The starting design is a nanobody modelled against the β-strands of a DUF4783 domain-containing protein from the Bacteroidota/Chlorobiota group.

Target sequence: MLKHLLILFFILFCKQINDLESIIESFDIMNSDKIVNFFDNKTQLNIEGNLYQENNYKSSLILDNFFNDNDISSFNIIHKGDSEDKLIYLLGEYLSSDKIYKILIFVEESDKELKIKEIKIDQRQ

Starting design: QLQLVESGGGLVQAGGSMRLSCAASRNIADDYVGWHRQAPGKQRELVALISSTYISYADSVKGRFTISRDNTKNTVYLQMNSLKVEDTAVYYCAAFDFDTIQLYWGQGTQVTVSS

Folding the sequences together gives this model.
């Protein structure tokens, strides 16, 4: 086994464990499969008042439907709150052609990995 | 338009308990409310967070602090037990109004833990 292969595995593993920017990017590119990779078994989706706590496959379909049904064009972070203990909330907007959706994302460190704990999406009034 | 007023701070000996209150000028059941603290010479940090469906704590206070809400009084509480000198800080209540996309802060309440 080459030393370079072990170094590559370590680098890839570290990138997956603690990367808030990867979470933000997954929302920015609207990649539902990447988003749900940050879920744990208790992660909740709240989309326009509908609550979901599903496995990753179903959660990915739910997010895909939201992005596609609304022709979402862009994602913007408005505010971020965090602590030294990795309790993070992100507030952003998704822009549609004639609507703005507000999104709140709770992220918490669990077992030295960042996990999404809740996503709330509502149409801005 | 949202006003937040913290109360309940003061001087307490290490190992003691204290409860902070954050009274809001309107119903905040749908808001995301956080307790933050700022120790001398340090940055403000999130300590505890409550939403309609989720409660979370910073690791440094987990098991010692409890956030709760009484929606009939538009008030969020922080129960602090087993206080340590390192918990000494000004504690701020902040509410995120999801409808206006605006963060509102209280003026803070001092907590001093003596050894």
């Amino acid at each position: 086994m080459l030393k370079h292969l072990l170094i590559l595995f370590f680098i890839l593993f570290c990138k997956q464990i603690n990367d808030l920017e990867s979470i933000i990017e997954s929302f920015d590119i609207m990649n539902s499969d990447k988003i749900v990779n940050f879920f744990d078994n208790k992660t909740q989706l709240n989309i326009e008042g509908n609550l979901y706590q599903e496995n990753n496959y179903k959660s990915s379909l739910i997010l895909d439907n939201f992005f596609n049904d609304n022709d979402i064009s862009s994602f913007n972070i408005i505010h971020k709150g965090d602590s030294e203990d990795k309790l993070i909330y992100l507030l952003g907007e998704y822009l549609s052609s004639d609507k703005i959706y507000k999104i709140l994302i709770f992220v918490e460190e669990s077992d030295k990995e960042l996990k999404i704990k809740e996503i709330k999406i509502d149409q801005r009034q | 338009q949202l006003q937040l007023v913290e109360s309940g701070g003061g001087l307490v000996q290490a190992g003691g308990s204290m409860r902070l209150s954050c009274a809001a000028s309107r119903n905040i059941a749908d808001d995301y409310v956080g307790w933050h603290r700022q120790a001398p010479g340090k940055q403000r940090e999130l300590v505890a967070l409550i939403s309609s469906t989720y409660i979370s704590y910073a690791d440094s206070v987990k098991g010692r602090f409890t956030i709760s809400r009484d929606n009939t009084k538009n008030t969020v509480y922080l129960q602090m037990n087993s206080l340590k000198v390192e918990d000494t800080a000004v504690y701020y209540c902040a509410a995120f109004d999801f409808d206006t996309i605006q963060l509102y802060w209280g003026q803070g309440t001092q907590v001093t833990v003596s050894s």

Every structure and effect on binding here is computed, presumably a reasonable guess but never a measurement. Numbering runs sequentially along each chain, without an antibody scheme.

The binder's Tyr32, Leu49, Phe96 and Phe98 cover a hydrophobic patch formed by target Leu91, Leu104 and Phe106. CDR2 hydrogen-bonds to target Glu108 and Glu118, while framework Leu46 rests against target Leu87 and Tyr89.

## Design 1: I101V

Ile101 in CDR3 touches target Ile78, Leu91 and Lys102. Honestly, the I101V mutant looks like a wash in the prediction. Valine keeps target Ile78 and Leu91 and trades Lys102 for Arg124, so a smaller hydrophobic side chain seems sufficient. The start remains the running best.

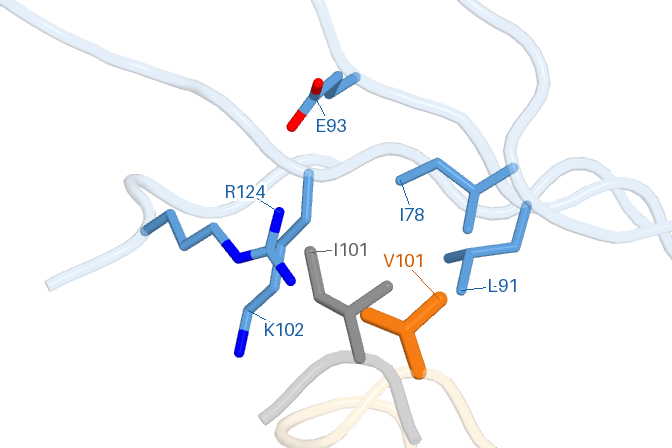
I101V, with the old side chain in gray, the new one in orange, and target residues including Ile78, Leu91 and Arg124 in blue. Here and below, any dashes link polar atoms that lie close in one sampled model; a bond that most other predictions lack is treated as absent in the text.

## Design 2: F98Q and L103M

In CDR3, Phe98 lies against target Leu91, Lys102, Ile103, Leu104, Lys120 and Asp122, and Leu103 touches target His79. Versus the running best, this variant is predicted to be the weaker binder. It has no reliable placement. Losing the ring may be costly, but the two changes cannot be separated.

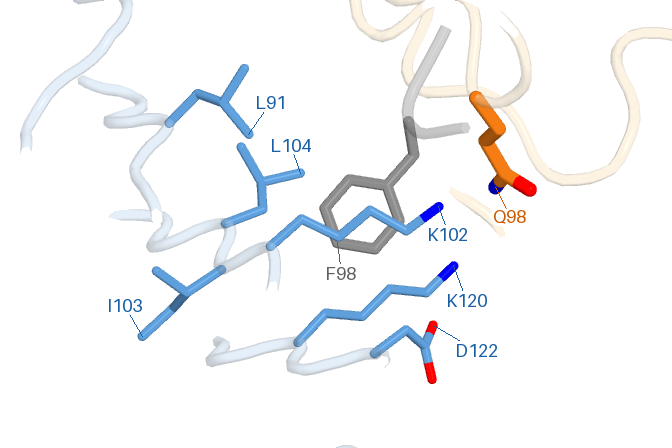
F98Q laid onto the earlier design's pose, near target Leu91, Leu104 and Lys120.

## Design 3: T53N

Thr53 in CDR2 hydrogen-bonds to target Glu118. Carrying T53N, the binder is expected to attach about as firmly. Asparagine only grazes target Gln44 and Glu118, suggesting that this bond is dispensable. Threonine stays.

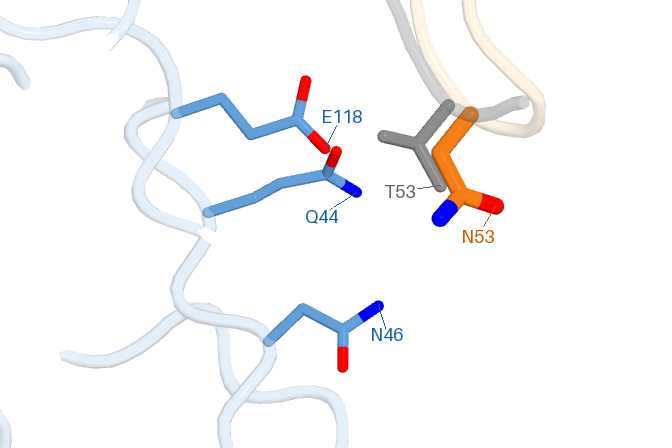
T53N beside target Gln44, Asn46 and Glu118.

## Design 4: F98E

Binder Phe98, whose ring reaches across target Leu91 and Leu104 to Asp122, now changes alone. The F98E mutant looks like a large step backward in predicted binding. The model cannot place it with confidence. A carboxylate probably pays heavily for shedding water on this hydrophobic surface.

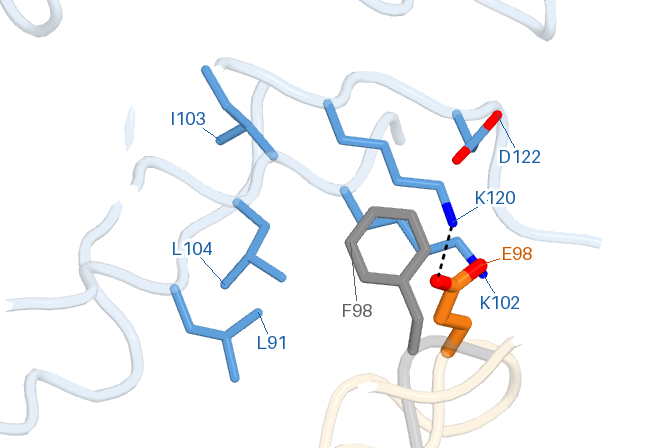
F98E among target Leu91, Lys102, Leu104 and Asp122.

## Design 5: Y32R and L103A

Tyr32 in CDR1 sits on target Leu104, Phe106 and Lys120, while binder Leu103 meets target His79. Versus the running best, the modelled variant is probably a far weaker binder. Its position is uncertain. Arginine would bring positive charge near target Lys120 and alanine would offer less surface, so either could contribute.

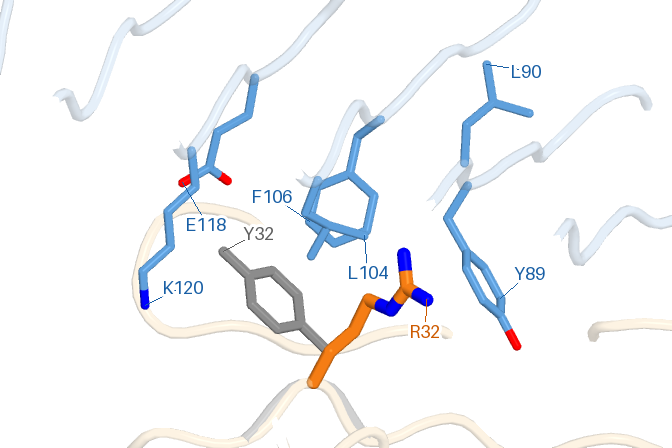
Y32R laid onto the earlier design's pose, near target Leu104, Phe106 and Lys120.

## Design 6: Y54R and S56R

Both CDR2 residues hydrogen-bond to target Glu108. Tyr54 also touches target Phe106 and Lys117, and Ser56 touches target Leu87. Carrying both arginines, the binder is predicted to attach far less firmly. No dependable arrangement emerges. Despite the nearby glutamate, two long, charged side chains may fit poorly here.

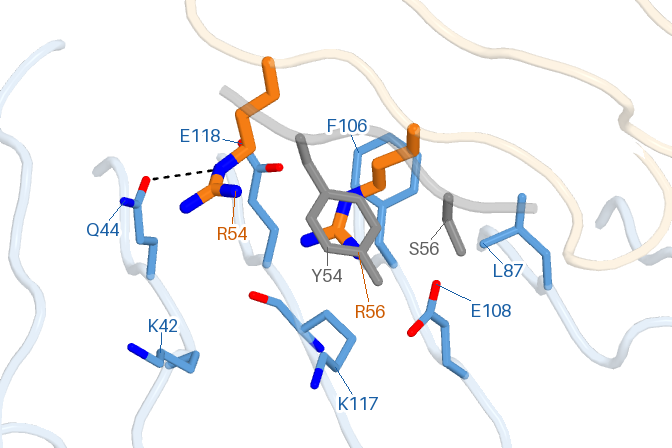
Y54R and S56R with target Leu87, Phe106, Glu108 and Lys117.

## Design 7: Y57M

Tyr57 in CDR2 only brushes target Leu87 and Glu108. As modelled, the Y57M mutant looks like a wash. Methionine makes no lasting contact, consistent with a peripheral position. The change is not kept.

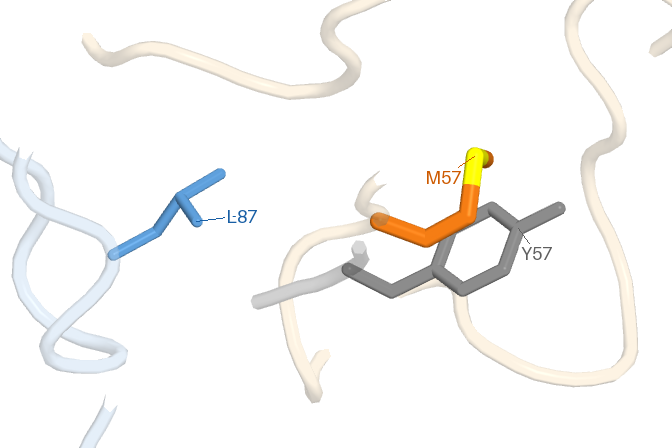
Y57M near target Leu87.

## Design 8: Q102D

Gln102 in CDR3 has no consistent partner on the target. Versus the running best, the Q102D variant is predicted to be the stronger binder, and it is carried forward. Aspartate has no consistent partner either. Binder Phe96 gains contact with target Leu104, and binder Glu45 is no longer close to the like-charged target Asp85. A small shift in seating may help, but no direct contact explains the gain.

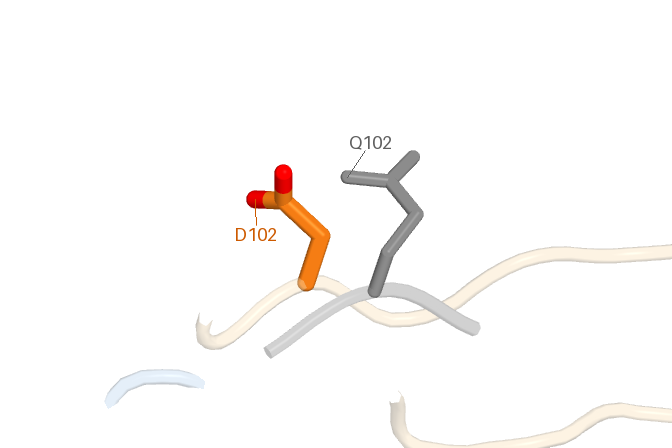
Q102D, with no target residue close enough to be drawn.

## Design 9: S51N

Ser51 in CDR2 hydrogen-bonds to target Glu118. Carrying S51N, the binder is expected to attach with about equal firmness. Asparagine just skims that glutamate. Several other hydrogen bonds disappear, while binder Tyr54 gains one to the backbone of target Lys117. This polar network appears adaptable. Serine stays.

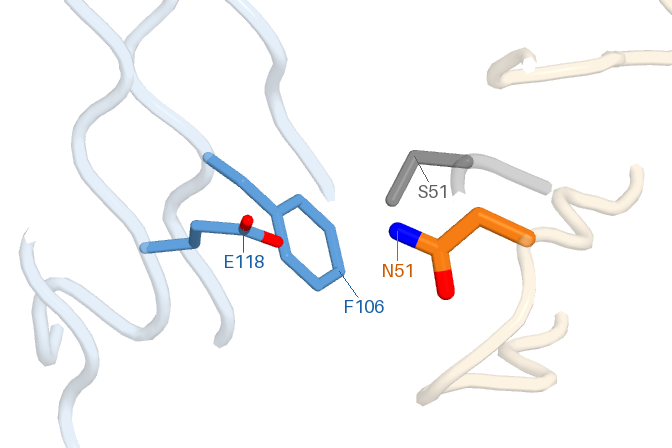
S51N beside target Phe106 and Glu118.

## Design 10: A58F and F98Y

Ala58 in CDR2 lightly touches target Ser83 and Leu87. Binder Phe98 contacts target Lys102, Leu104 and Lys120, with a backbone hydrogen bond to the first. Honestly, this mutant looks like a step backward in the prediction. Its placement is unresolved. Added bulk at either site could disturb the fit.

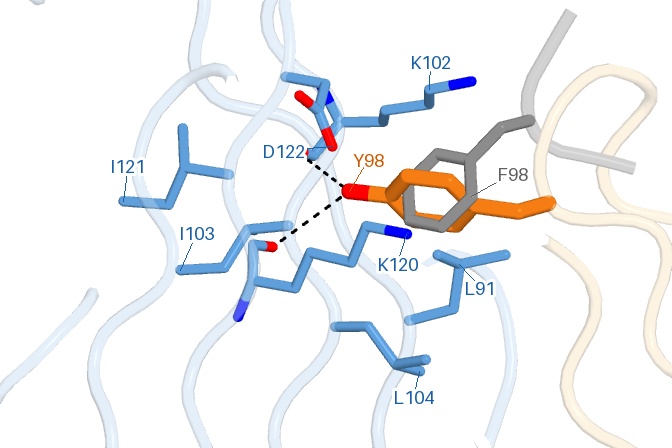
F98Y among target Lys102, Leu104 and Lys120.

## Design 11: I101Q

Binder Ile101 now rests against target Ile78, Lys102 and Arg124. Versus the running best, the I101Q variant is computed to be the weaker binder. Glutamine hydrogen-bonds to the backbone of target Gly92 but keeps only Lys102 of the old partners. Binder Asp30 and Phe98 lose backbone hydrogen bonds too. The new bond apparently cannot repay these losses.

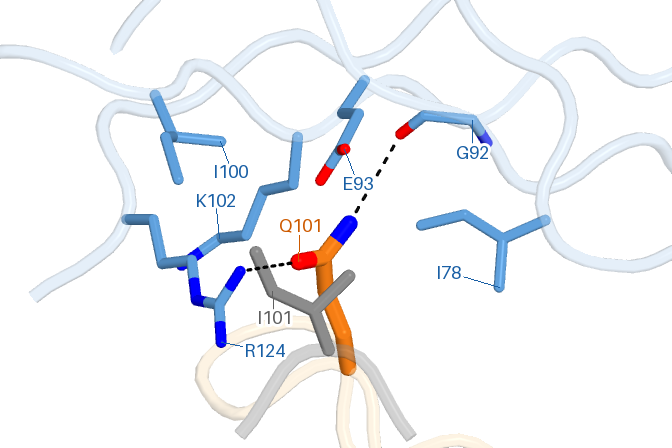
I101Q with target Ile78, Gly92, Lys102 and Arg124.

## Design 12: I101V and L103K

Binder Ile101 touches target Ile78, Lys102 and Arg124, and binder Leu103 touches target His79. Carrying both changes, the binder is predicted to attach less firmly. It finds no clear seat. Valine was neutral in the starting design, so suspicion falls on lysine, though it is not tested alone.

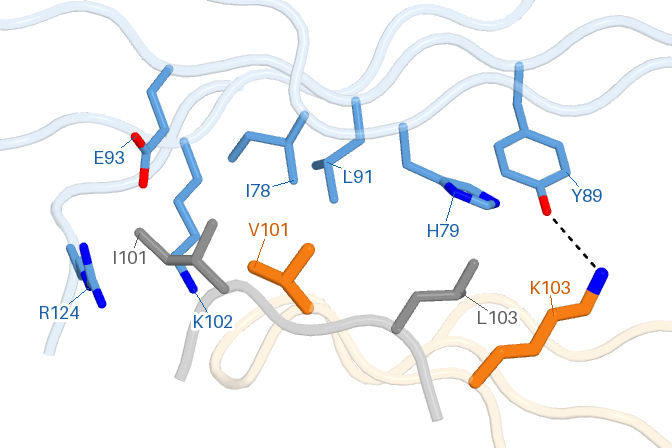
I101V and L103K near target Ile78, His79, Tyr89 and Leu91.

## Design 13: S51V

Binder Ser51 offers a hydrogen bond to target Glu118. The S51V mutant looks like a large step backward in modelled binding. Its contacts cannot be read reliably. Asparagine gave up the same bond without penalty, so the likelier problem is a branched, nonpolar group beside the glutamate.

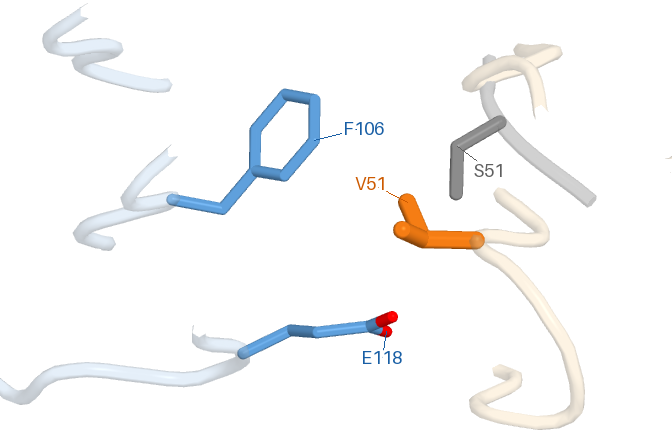
S51V beside target Phe106 and Glu118.

## Design 14: I101F

Binder Ile101, against target Ile78, Lys102 and Arg124, becomes aromatic. Versus the running best, the I101F variant is predicted to be the stronger binder, and it is kept alongside Q102D. Phenylalanine retains those partners and adds target Leu91 and Gly92. The larger ring probably covers the hydrophobic surface more fully.

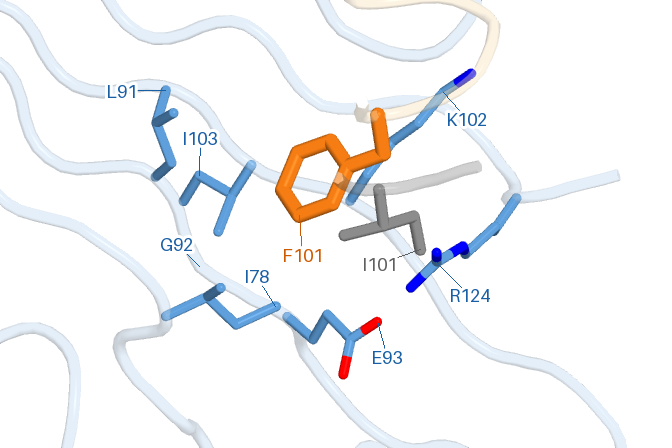
I101F among target Ile78, Leu91, Gly92, Lys102 and Arg124.

## Design 15: Y54F and F96V

Binder Tyr54 hydrogen-bonds to target Glu108 and touches Lys117, while Phe96 in CDR3 lies on target Leu91 and Leu104. Carrying both changes, the binder is expected to attach far more firmly, and it becomes the running best.

Binder Phe54 lies against target Phe106 and Glu118, and Val96 keeps target Leu104. Binder Phe101 now reaches target Leu104 and Lys120, while binder Phe98 lets go of target Lys102. Valine may make room for the Phe101 ring, and dropping the hydroxyl may free Phe54 to settle differently. Neither change can be credited alone.

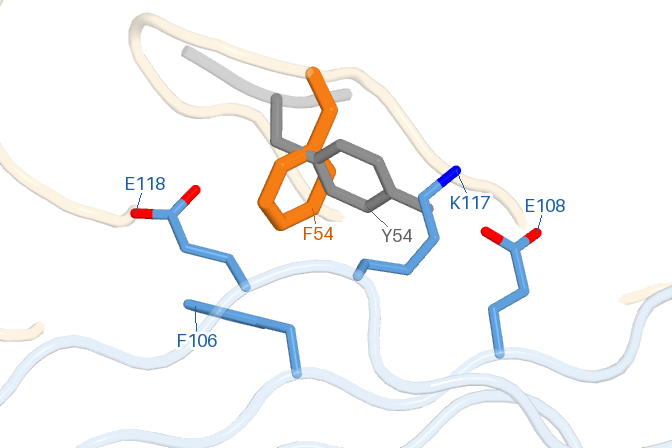
Y54F with target Phe106, Glu108, Lys117 and Glu118.

## Design 16: L103E

Binder Leu103 leans on target His79. Honestly, the L103E mutant looks like a large step backward in predicted binding. Glutamate keeps that contact and adds a hydrogen bond to the histidine. However, binder Tyr32 loses target Phe106 and Lys120, and binder Leu49 loses target Leu87. Accommodating the charge may pull the binder off its central contacts.

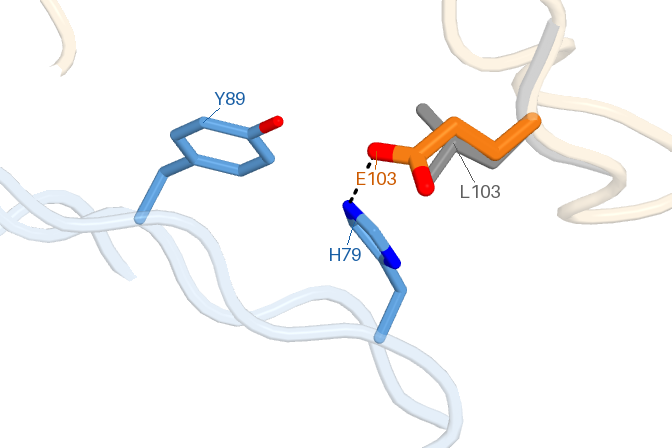
L103E near target His79 and Tyr89, with the old binder laid onto the new pose.

## The overall best

Design 15 ranks highest, carrying Y54F, F96V, I101F and Q102D. It is predicted to bind far better than the start, with a confidently modelled interface.

Final design: QLQLVESGGGLVQAGGSMRLSCAASRNIADDYVGWHRQAPGKQRELVALISSTFISYADSVKGRFTISRDNTKNTVYLQMNSLKVEDTAVYYCAAVDFDTFDLYWGQGTQVTVSS

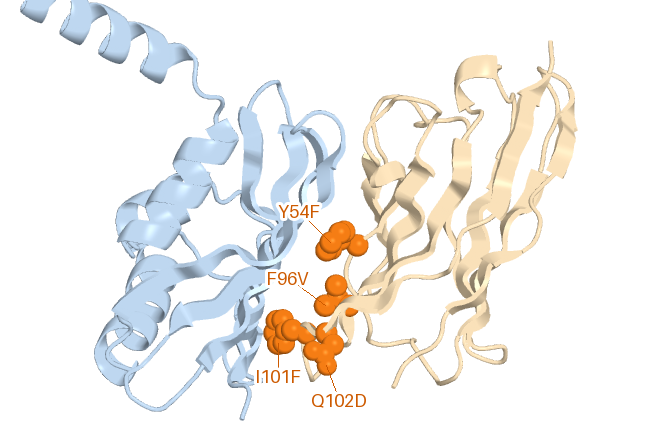
The final complex, with the target in pale blue, the binder in pale orange and side chains that differ from the start as orange spheres.

## What this target wants

The predictions favor hydrophobic coverage of target Leu91, Leu104 and Phe106. In the binder, Phe101 spans the first two, Tyr32 spans the last two, and Leu49 and Phe54 meet the last. Bigger is not always favored, since the best combination pairs Phe54 with a small Val96. Phenylalanine at binder position 98 and leucine at 103 remain the preferred choices among those tried.

Around this core, binder His36 and Leu46 hold target Tyr89. Binder Tyr32 and Thr53 hydrogen-bond to target Glu118, and binder Ser56 to target Glu108. Binder Asp59 and Asp102 form salt bridges with target Lys86 and Arg124 respectively, although the latter bridge is absent when Q102D first appears. Binder position 51 suits a small polar residue, while 53 and 57 show some latitude.

On the binder, the predictions argue against glutamate at 98 or 103, glutamine at 101, valine at 51, and paired arginines at 54 and 56. Arginine at 32 and lysine at 103 are suspect, though each is tested only with another change. They also disfavor gaining a hydrogen bond at the expense of hydrophobic packing.